# Changing a nanobody's face against a bacterial DNA-binding protein

Our target is a single-stranded DNA-binding protein from Butyricimonas, or perhaps one domain of it. Proteins of this family coat and protect exposed single strands of DNA.

The target chain: MITLEIIGNIGADATIKDINGQKYISFSMANTDTYTTNTGERKETTTWVSCLKKGESSISQYLKKGTQVFVRGSMSINMYDYKGQKTAGINVNVREIFLCSSSKKADPSTSENNNNAPY

The binder is a nanobody, and this is the starting design: QVQLQESGGGLVQAGGSLRLSCAASGNISYLFFMGWYRQAPGKEREFVAAIDYDGDTEYADSVKGRFTISRDNAKNTVYLQMNSLKPEDTAVYYCASIFEDYWGQGTQVTVSS

Structure prediction before any mutation:
């Protein structure tokens, strides 16, 4: 078993589905690491993961775009072609999820430019 | 975009077997949970089987013990092995990426008595 821990922001509102009487919660999230170069230039590194959680959770109603969460779970990787390059998709079967802060929740208003959202 | 293509359908006698395949292409990192559904003429589309990326499975009661879903993540392909087929299994079988709402065009399975 390979375990992943990640703090990051949900990319789009979580999808909840009932499959054969069992509930599942699916969402993507991103960790963005920001640093300043020696020349003062600001750089960002973003890592996206796809998350699946089996069962209901009391926090599922709060899993909205922009919400900051901590996720821990079992990791797996699939490979796919993206623009001619082999790319790794990082997947997490969620065992633990926690909200990091409700005050950082972005308004998911209808005016958001979702054309540029990565997940 | 993701494209799903089913194959392996056909005509089979009752008690026979078929193996359906569903090949996924495109941006596949979102295909965490894959499934098979079926629709007989004049009926609602119904759940058959599903498999997550780690191989955990769900089955409808009507096919449990007779059908087996599996996946080959290296090929991004999902399979449905259908054994002990009955005329009641006659339907168009659809592959789906459950959370992304991608659907294949379907493959006909006809089980004759």
């Amino acid at each position: 078993m390979i375990t992943l821990e990640i703090i990051g922001n949900i990319g789009a509102d979580a999808t909840i589905k009932d499959i054969n009487g069992q509930k599942y919660i699916s969402f993507s999230m991103a960790n963005t690491d920001t640093y300043t170069t020696n020349t003062g230039e600001r750089k960002e590194t973003t890592t996206w993961v796809s998350c699946l959680k089996k069962g209901e959770s009391s926090i599922s109603q709060y899993l909205k775009k922009g919400t900051q969460v901590f996720v821990r779970g079992s990791m797996s990787i699939n490979m796919y072609d993206y623009k001619g390059q082999k790319t790794a998709g990082i997947n997490v079967n969620v065992r633990e999820i926690f909200l990091c802060s409700s005050s950082k929740k972005a308004d998911p208003s209808t005016s958001e430019n979702n054309n540029n959202a990565p997940y | 975009q993701v494209q799903l293509q089913e194959s392996g359908g056909g005509l089979v006698q009752a008690g026979g077997s078929l193996r359906l395949s569903c090949a996924a292409s495109g941006n596949i990192s979102y295909l965490f949970f894959m499934g098979w559904y079926r629709q007989a003429p004049g009926k609602e589309r119904e759940f058959v089987a599903a498999i997550d990326y780690d191989g955990d499975t769900e089955y409808a009661d009507s096919v449990k013990g007779r059908f087996t879903i599996s996946r080959d993540n290296a090929k991004n392909t999902v399979y449905l092995q259908m054994n002990s087929l009955k005329p009641e299994d006659t339907a168009v079988y659809y592959c789906a990426s459950i959370f992304e709402d991608y659907w294949g065009q379907g493959t006909q399975v006809t089980v004759s008595s």

## The site

Everything you hear today, structures and outcomes alike, is computed; nothing has been measured at the bench.

The site lies mostly on the target's strands. One stretch runs from Thr15 to Ile19, with Asn20 in the loop just after it. Beside it come Tyr24 to Ser26, Ser50 to Leu52, Ser76 to Asp81, and Asn91 to Asn93. So the surface is mixed: greasy side chains such as Ile19 and Leu52, the aromatic rings of Tyr24 and Tyr80, a positive charge at Lys17, and many small polar groups.

In the starting model, the binder's CDR1 lies over Tyr80, Leu52 and the Asn91 to Asn93 stretch. CDR2 reaches Ser76 to Asn78, Asn20, Tyr24 and Asn93. CDR3 sits near Thr15, Lys17 and Ile19. We make changes one variant at a time, always on the best design so far, which I call the parent. Try to guess each outcome before I give it.

## F99S

Binder Phe99, in CDR3, packs against the target's Thr15, Lys17, Tyr24, Ser26 and Leu52. The change swaps that large aromatic ring for a small, polar serine.

Computed F99S vs. the parent: negative for predicted binding. The model settles on no trustworthy arrangement, so there are no new contacts to read. Probably serine is too small and too polar to replace the ring's packing. The parent stays as it is.

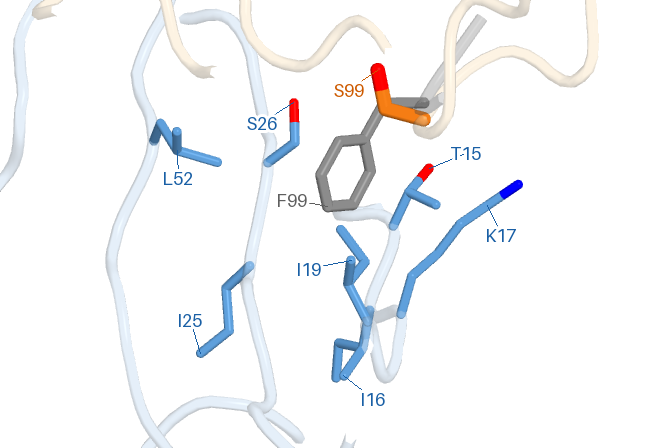
F99S laid onto the parent's pose, with the old side chain in gray, the new one in orange and target residues including Thr15, Lys17 and Leu52 in blue. These views use one predicted model apiece and draw its polar contacts as dashes; the text counts only contacts that most of the models share.

## Y59R

Binder Tyr59, in CDR2, makes a hydrogen bond to the target's Asn20 through its backbone. The change puts a long, positively charged arginine there.

On the matter of Y59R, predicted binding is unaffected. Arg59 keeps the same backbone bond to Asn20. Since the backbone makes the contact, the side chain probably matters little here. The parent does not change.

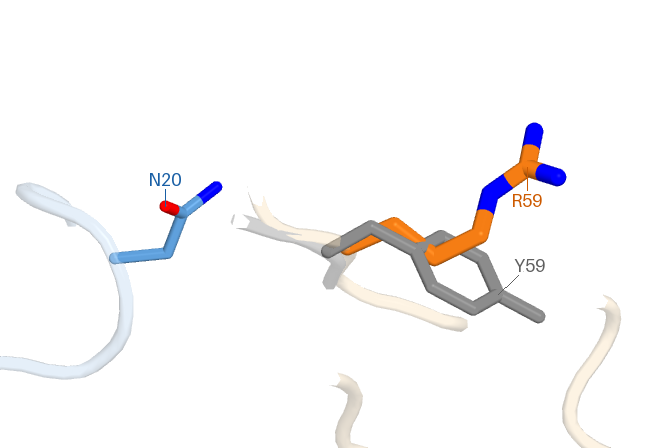
Close-up of Y59R beside the target's Asn20.

## Y30N + E58I

Two changes arrive together. Binder Tyr30, in CDR1, only grazes the target's Ser50 and Pro118, and becomes asparagine. Binder Glu58, in CDR2, hydrogen-bonds the target's Tyr24, and becomes isoleucine.

Versus the parent, Y30N + E58I is predicted to bind better. Asn30 still makes only slight contact, now with Ser50 and Asn91. Ile58 gives up the hydrogen bond and packs against Asn20 and Tyr24, while binder Ile98 loses its backbone bond to Lys17. The greasy side chain may suit the tyrosine's ring, but the pair is never separated, so neither change can claim the gain. Both are carried into the new parent.

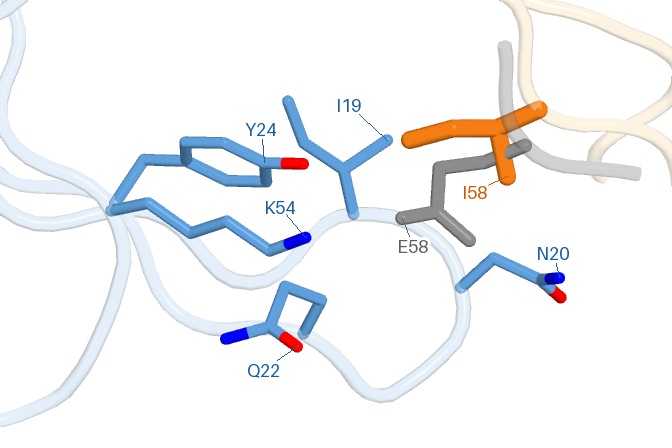
Close-up of E58I, from the variant Y30N + E58I, near the target's Asn20 and Tyr24.

## Y53I

In the new parent, binder Tyr53, in CDR2, packs on the target's Ser76 and Asn91, and its side chain hydrogen-bonds the backbone of Val92 and Asn93. Isoleucine is greasy and cannot make those bonds.

Relative to the parent, Y53I seems to leave complex formation with the target unaffected, according to the model. Ile53 keeps only the packing on Asn91. Meanwhile binder Phe32 gains packing on Val92 and Asn93, and Ile98 regains its backbone bond to Lys17. Those gains may offset the losses. The parent keeps Tyr53.

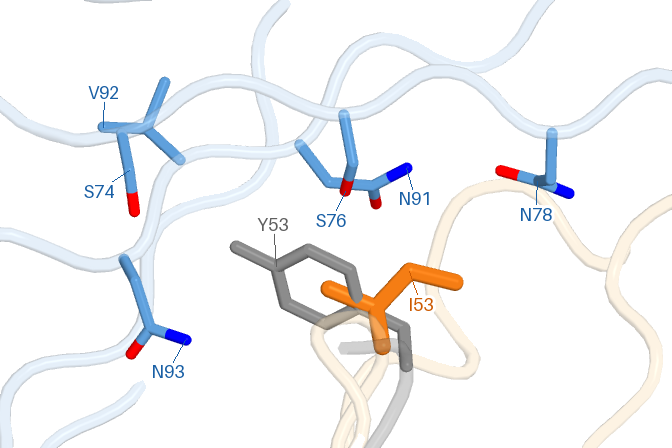
Close-up of Y53I near the target's Ser76, Asn91, Val92 and Asn93.

## N27I + F99L

Binder Asn27, in CDR1, hydrogen-bonds the target's Tyr80 and packs on Tyr82; it becomes isoleucine. Binder Phe99, which now also reaches Ile19, becomes leucine, still greasy but without the ring.

Computed N27I + F99L vs. the parent: negative for predicted binding. Ile27 just grazes Tyr80 and Asp81, and Leu99 keeps only Leu52 out of six partners. Losing the ring's broad packing is a likely cause, but two changes share the blame. Neither is kept.

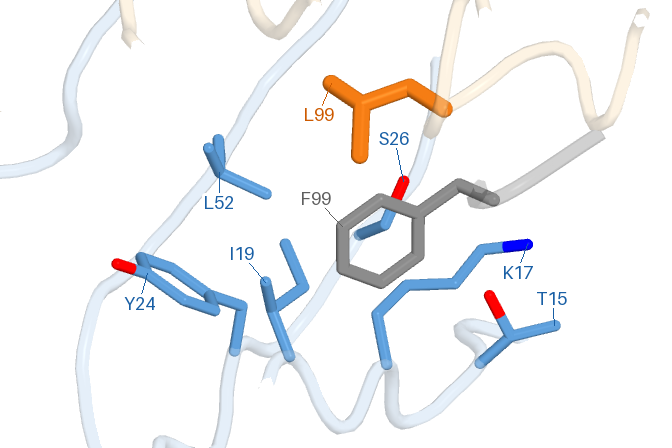
Close-up of F99L, from the variant N27I + F99L, with target residues including Lys17, Tyr24 and Leu52.

## N27R + F99L

The same leucine returns at binder position 99, this time with arginine at 27. The parent's Asn27 and Phe99 contacts are as I just described.

On the matter of N27R + F99L, predicted binding suffers. Arg27 packs on both Tyr80 and Tyr82 of the target, yet Leu99 again holds only Leu52, and binder Ile58 loses its packing on Asn20. Leucine may simply cover too little here, though this variant does not isolate it either. The parent stands.

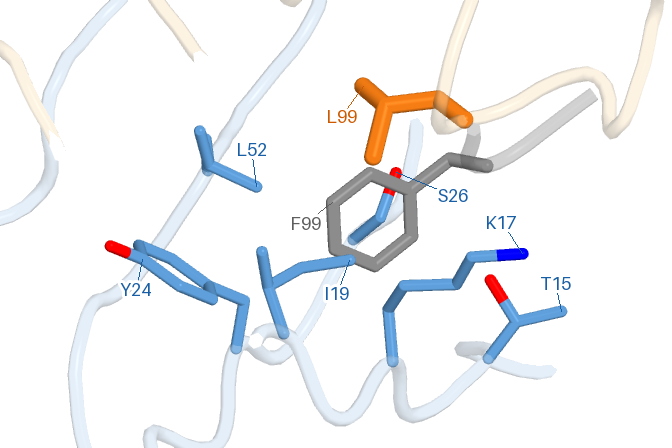
Close-up of F99L, from the variant N27R + F99L, with target residues including Thr15, Ile19 and Leu52.

## F99N

Now position 99 changes alone. Binder Phe99, with its six target partners from Thr15 to Leu52, becomes asparagine, which is smaller and polar.

Versus the parent, F99N is predicted to bind worse. No dependable pose emerges, so the new contacts stay unknown. As with serine, the likely trouble is a polar group where a big greasy one was packing. Phe99 remains.

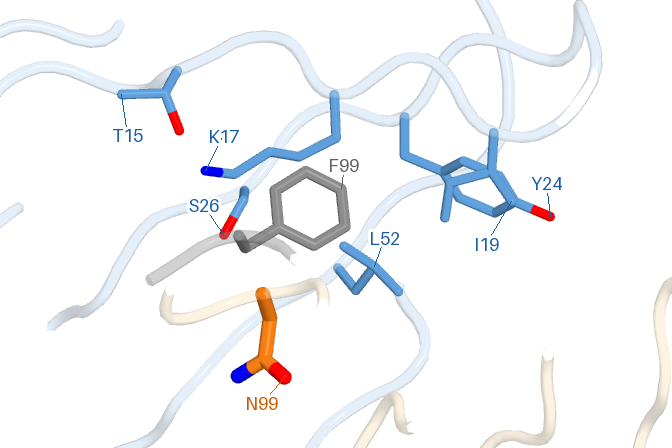
Close-up of F99N with target residues including Lys17, Tyr24, Ser26 and Leu52.

## F32Y

Binder Phe32, in CDR1, packs on the target's Ser50, Cys51, Leu52 and Asn91. Tyrosine keeps the ring and adds one hydroxyl.

Relative to the parent, F32Y seems to disfavor complex formation with the target, by the model's reckoning. The model cannot place the complex reliably. Perhaps the added polar group is poorly accommodated near Leu52, but without contacts that is only a guess. The parent keeps Phe32.

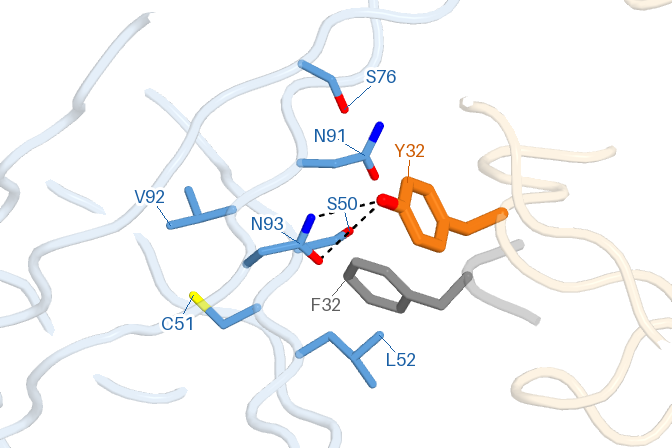
Close-up of F32Y near target residues including Ser50, Leu52 and Asn91.

## S29F

Binder Ser29, in CDR1, packs on the target's Tyr80. The change offers that tyrosine a second aromatic ring.

Computed S29F vs. the parent: negative for predicted binding. Phe29 does pack on Tyr80, Phe32 gains Val92 and Asn93, and Ile98 regains its backbone bond to Lys17. Only Tyr53's packing on Asn91 is lost. The contacts don't explain this result. Ser29 stays.

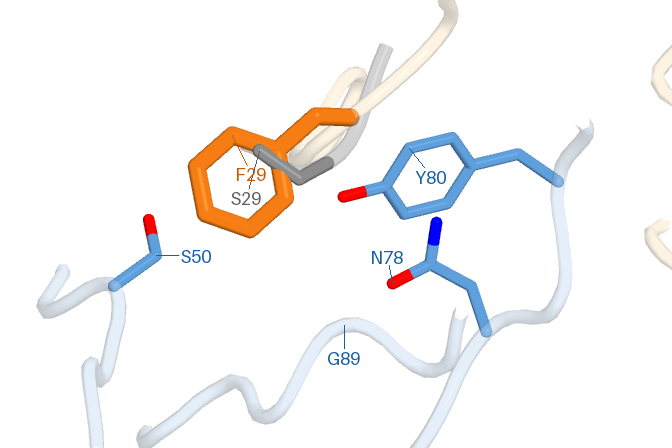
Close-up of S29F near the target's Asn78 and Tyr80.

## I28T

Binder Ile28, in CDR1, packs on the target's Tyr80 and makes a backbone hydrogen bond to Asn78. Threonine is a little smaller and carries a hydroxyl.

On the matter of I28T, predicted binding is unaffected. Thr28 drops both contacts and uses its side chain to hydrogen-bond the backbone of Asp81. One polar contact may roughly pay for what is lost. The parent is unchanged.

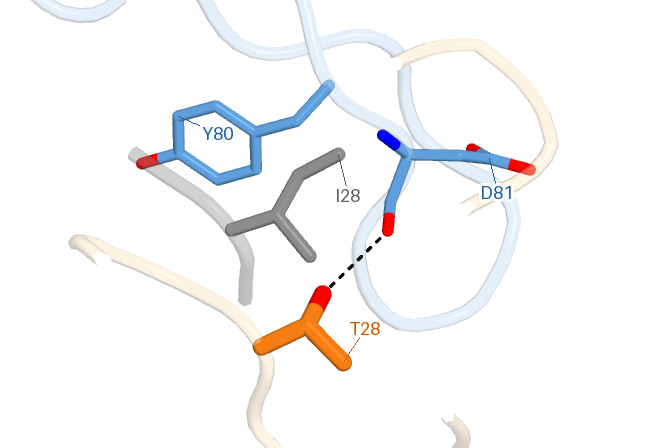
Close-up of I28T near the target's Tyr80 and Asp81.

## N30E

Binder Asn30 only grazes the target's Ser50 and Asn91. Glutamate is longer and negatively charged.

Versus the parent, N30E is predicted to bind worse. That is odd on paper, because Glu30 both packs on Ser50 and hydrogen-bonds it. The contact list offers no reason for the loss. Asn30 remains.

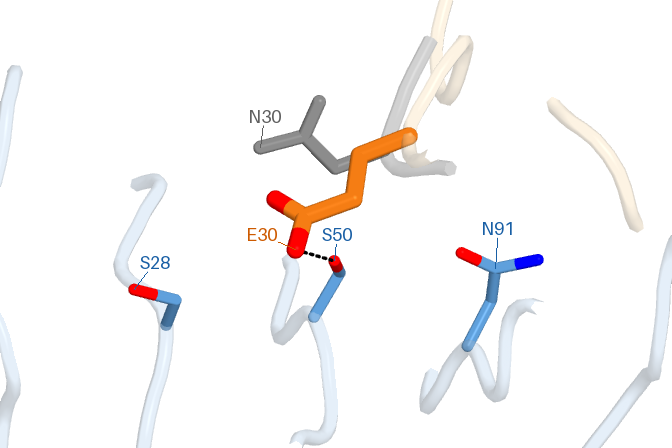
Close-up of N30E near the target's Ser50 and Asn91.

## Y53R

Back to binder position 53. Tyr53 packs on the target's Ser76 and Asn91 and bonds the backbone of Val92 and Asn93. Arginine is long, flexible and positively charged.

Relative to the parent, Y53R seems to favor complex formation with the target, as modelled. Arg53 hydrogen-bonds Asn91 and the backbone of Ser50, and packs on both residues. Arginine's reach and polarity may suit this polar patch, although several CDR1 contacts shift as well. Arg53 joins the parent.

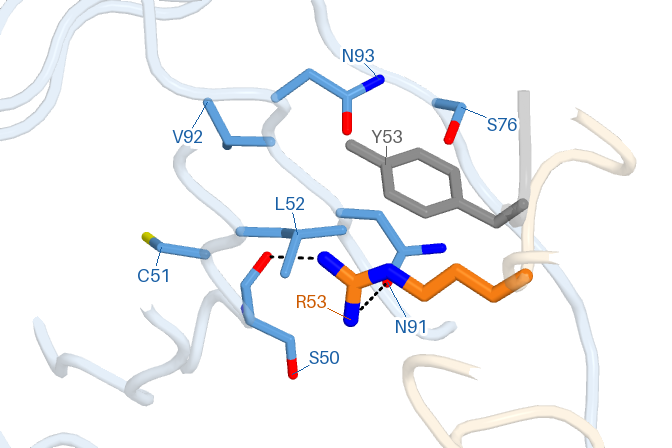
Close-up of Y53R near target residues including Ser50, Ser76 and Asn91.

## I98D

Binder Ile98, in CDR3, packs on the target's Lys17 and Ile19. Aspartate replaces a greasy side chain with a negative charge, close to a positive lysine.

Computed I98D vs. the parent: strongly negative for predicted binding. No convincing pose survives. A charge set against Ile19 is probably costly, and the nearby lysine evidently doesn't compensate. Ile98 stays.

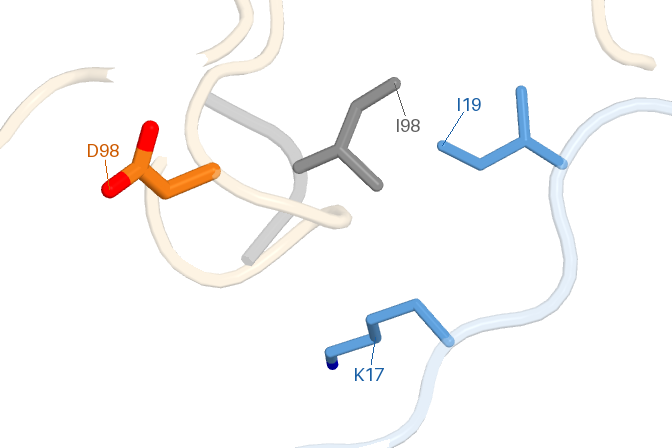
I98D laid onto the parent's pose, near the target's Lys17 and Ile19.

## I58S

Binder Ile58 packs on the target's Asn20 and Tyr24. Serine is smaller and polar.

On the matter of I58S, predicted binding suffers badly. Again the model gives no reliable complex. Serine probably can't fill the isoleucine's place against Tyr24. The parent holds on to Ile58.

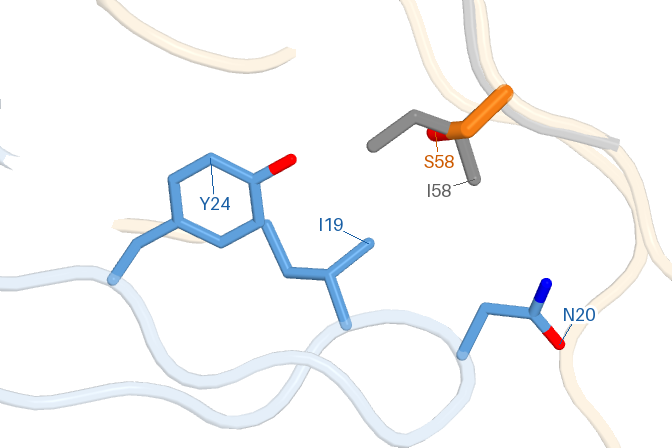
I58S laid onto the parent's pose, near the target's Asn20 and Tyr24.

## R53G

Binder Arg53 bonds and packs on the target's Ser50 and Asn91. Glycine removes the side chain altogether.

Versus the parent, R53G is predicted to bind equally well. The pose shifts: Gly53 makes a backbone hydrogen bond to Ser76, and Asn30 picks up a bond to Ser50. The rearrangement may make up for the missing side chain, so Arg53's own contacts look helpful rather than essential. The parent keeps arginine.

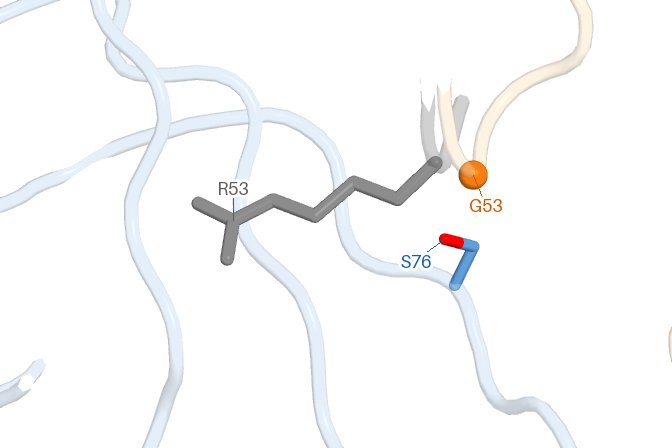
R53G, with the old binder laid onto the new pose, near the target's Ser76.

## F33L

Binder Phe33, in CDR1, packs on the target's Ile19, Tyr24 and Leu52. Leucine is smaller but still greasy.

Relative to the parent, F33L seems to leave complex formation with the target unaffected, in the model. Leu33 packs only on Tyr24, while the pose shifts and Ile28 regains its contacts with Asn78 and Tyr80. A greasy side chain of either shape may be enough. Phe33 stays.

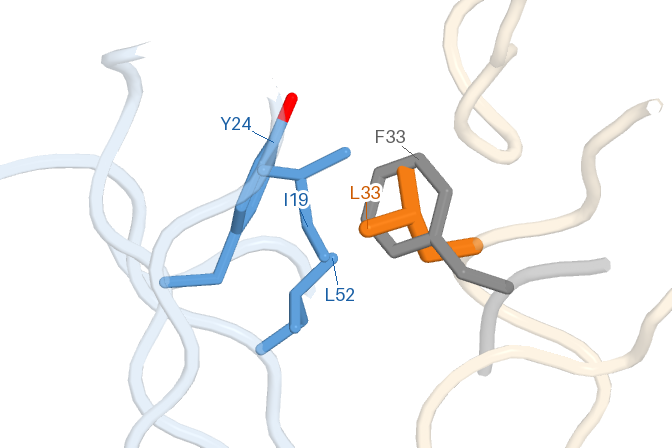
Close-up of F33L near the target's Ile19, Tyr24 and Leu52.

## F32V

Binder Phe32 now packs on the target's Ser26, Ser50 and Leu52. Valine is greasy too, but much smaller and without a ring.

Computed F32V vs. the parent: positive for predicted binding. Val32 touches only Leu52, yet Arg53 now hydrogen-bonds Ser50's side chain as well as its backbone, and Phe99 adds Ile16. A compact greasy group may suit this spot and let its neighbours settle. Val32 is carried forward.

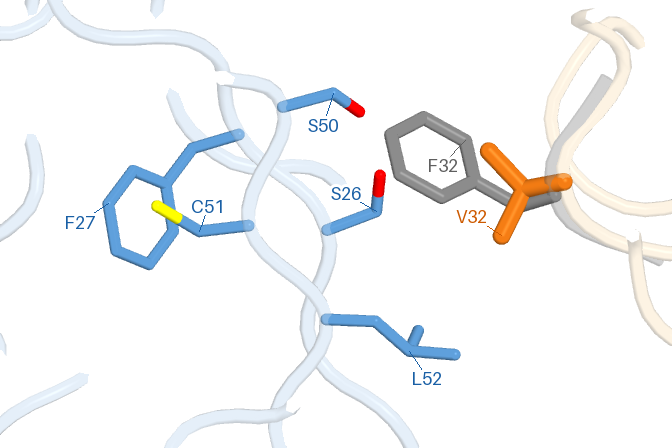
Close-up of F32V near target residues including Ser26, Ser50 and Leu52.

## The final design

That last parent is the best design overall. It carries Y30N, F32V, Y53R and E58I, and is predicted to bind far better than the start: QVQLQESGGGLVQAGGSLRLSCAASGNISNLVFMGWYRQAPGKEREFVAAIDRDGDTIYADSVKGRFTISRDNAKNTVYLQMNSLKPEDTAVYYCASIFEDYWGQGTQVTVSS

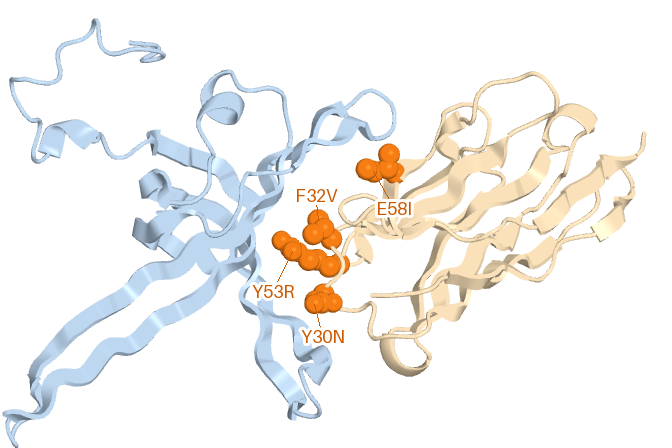
The whole final complex, target in pale blue and binder in pale orange, with the side chains that differ from the start as orange spheres.

## What this target wants from a binder

The predictions favor a greasy core. At binder position 99, keep phenylalanine, which spans Thr15 to Leu52 on the target; serine and asparagine both lose, and leucine loses too, though only alongside changes at 27. At 98, keep isoleucine against Lys17 and Ile19, and avoid aspartate. At 58, isoleucine suits Asn20 and Tyr24 and serine does badly; its edge over glutamate is less certain, because Y30N came with it.

In CDR1, position 32 favors compact and greasy: valine over phenylalanine, with tyrosine worse than phenylalanine. Position 33 accepts phenylalanine or leucine. Around the rim, avoid phenylalanine at 29 and glutamate at 30, even though their contacts look respectable.

Other places are forgiving. Position 59 works through its backbone, 28 takes isoleucine or threonine, and 53 favors arginine over tyrosine but tolerates glycine. So the modelled lesson is to protect the greasy centre first, and not to trust an added contact at the edge until the whole complex has been predicted again.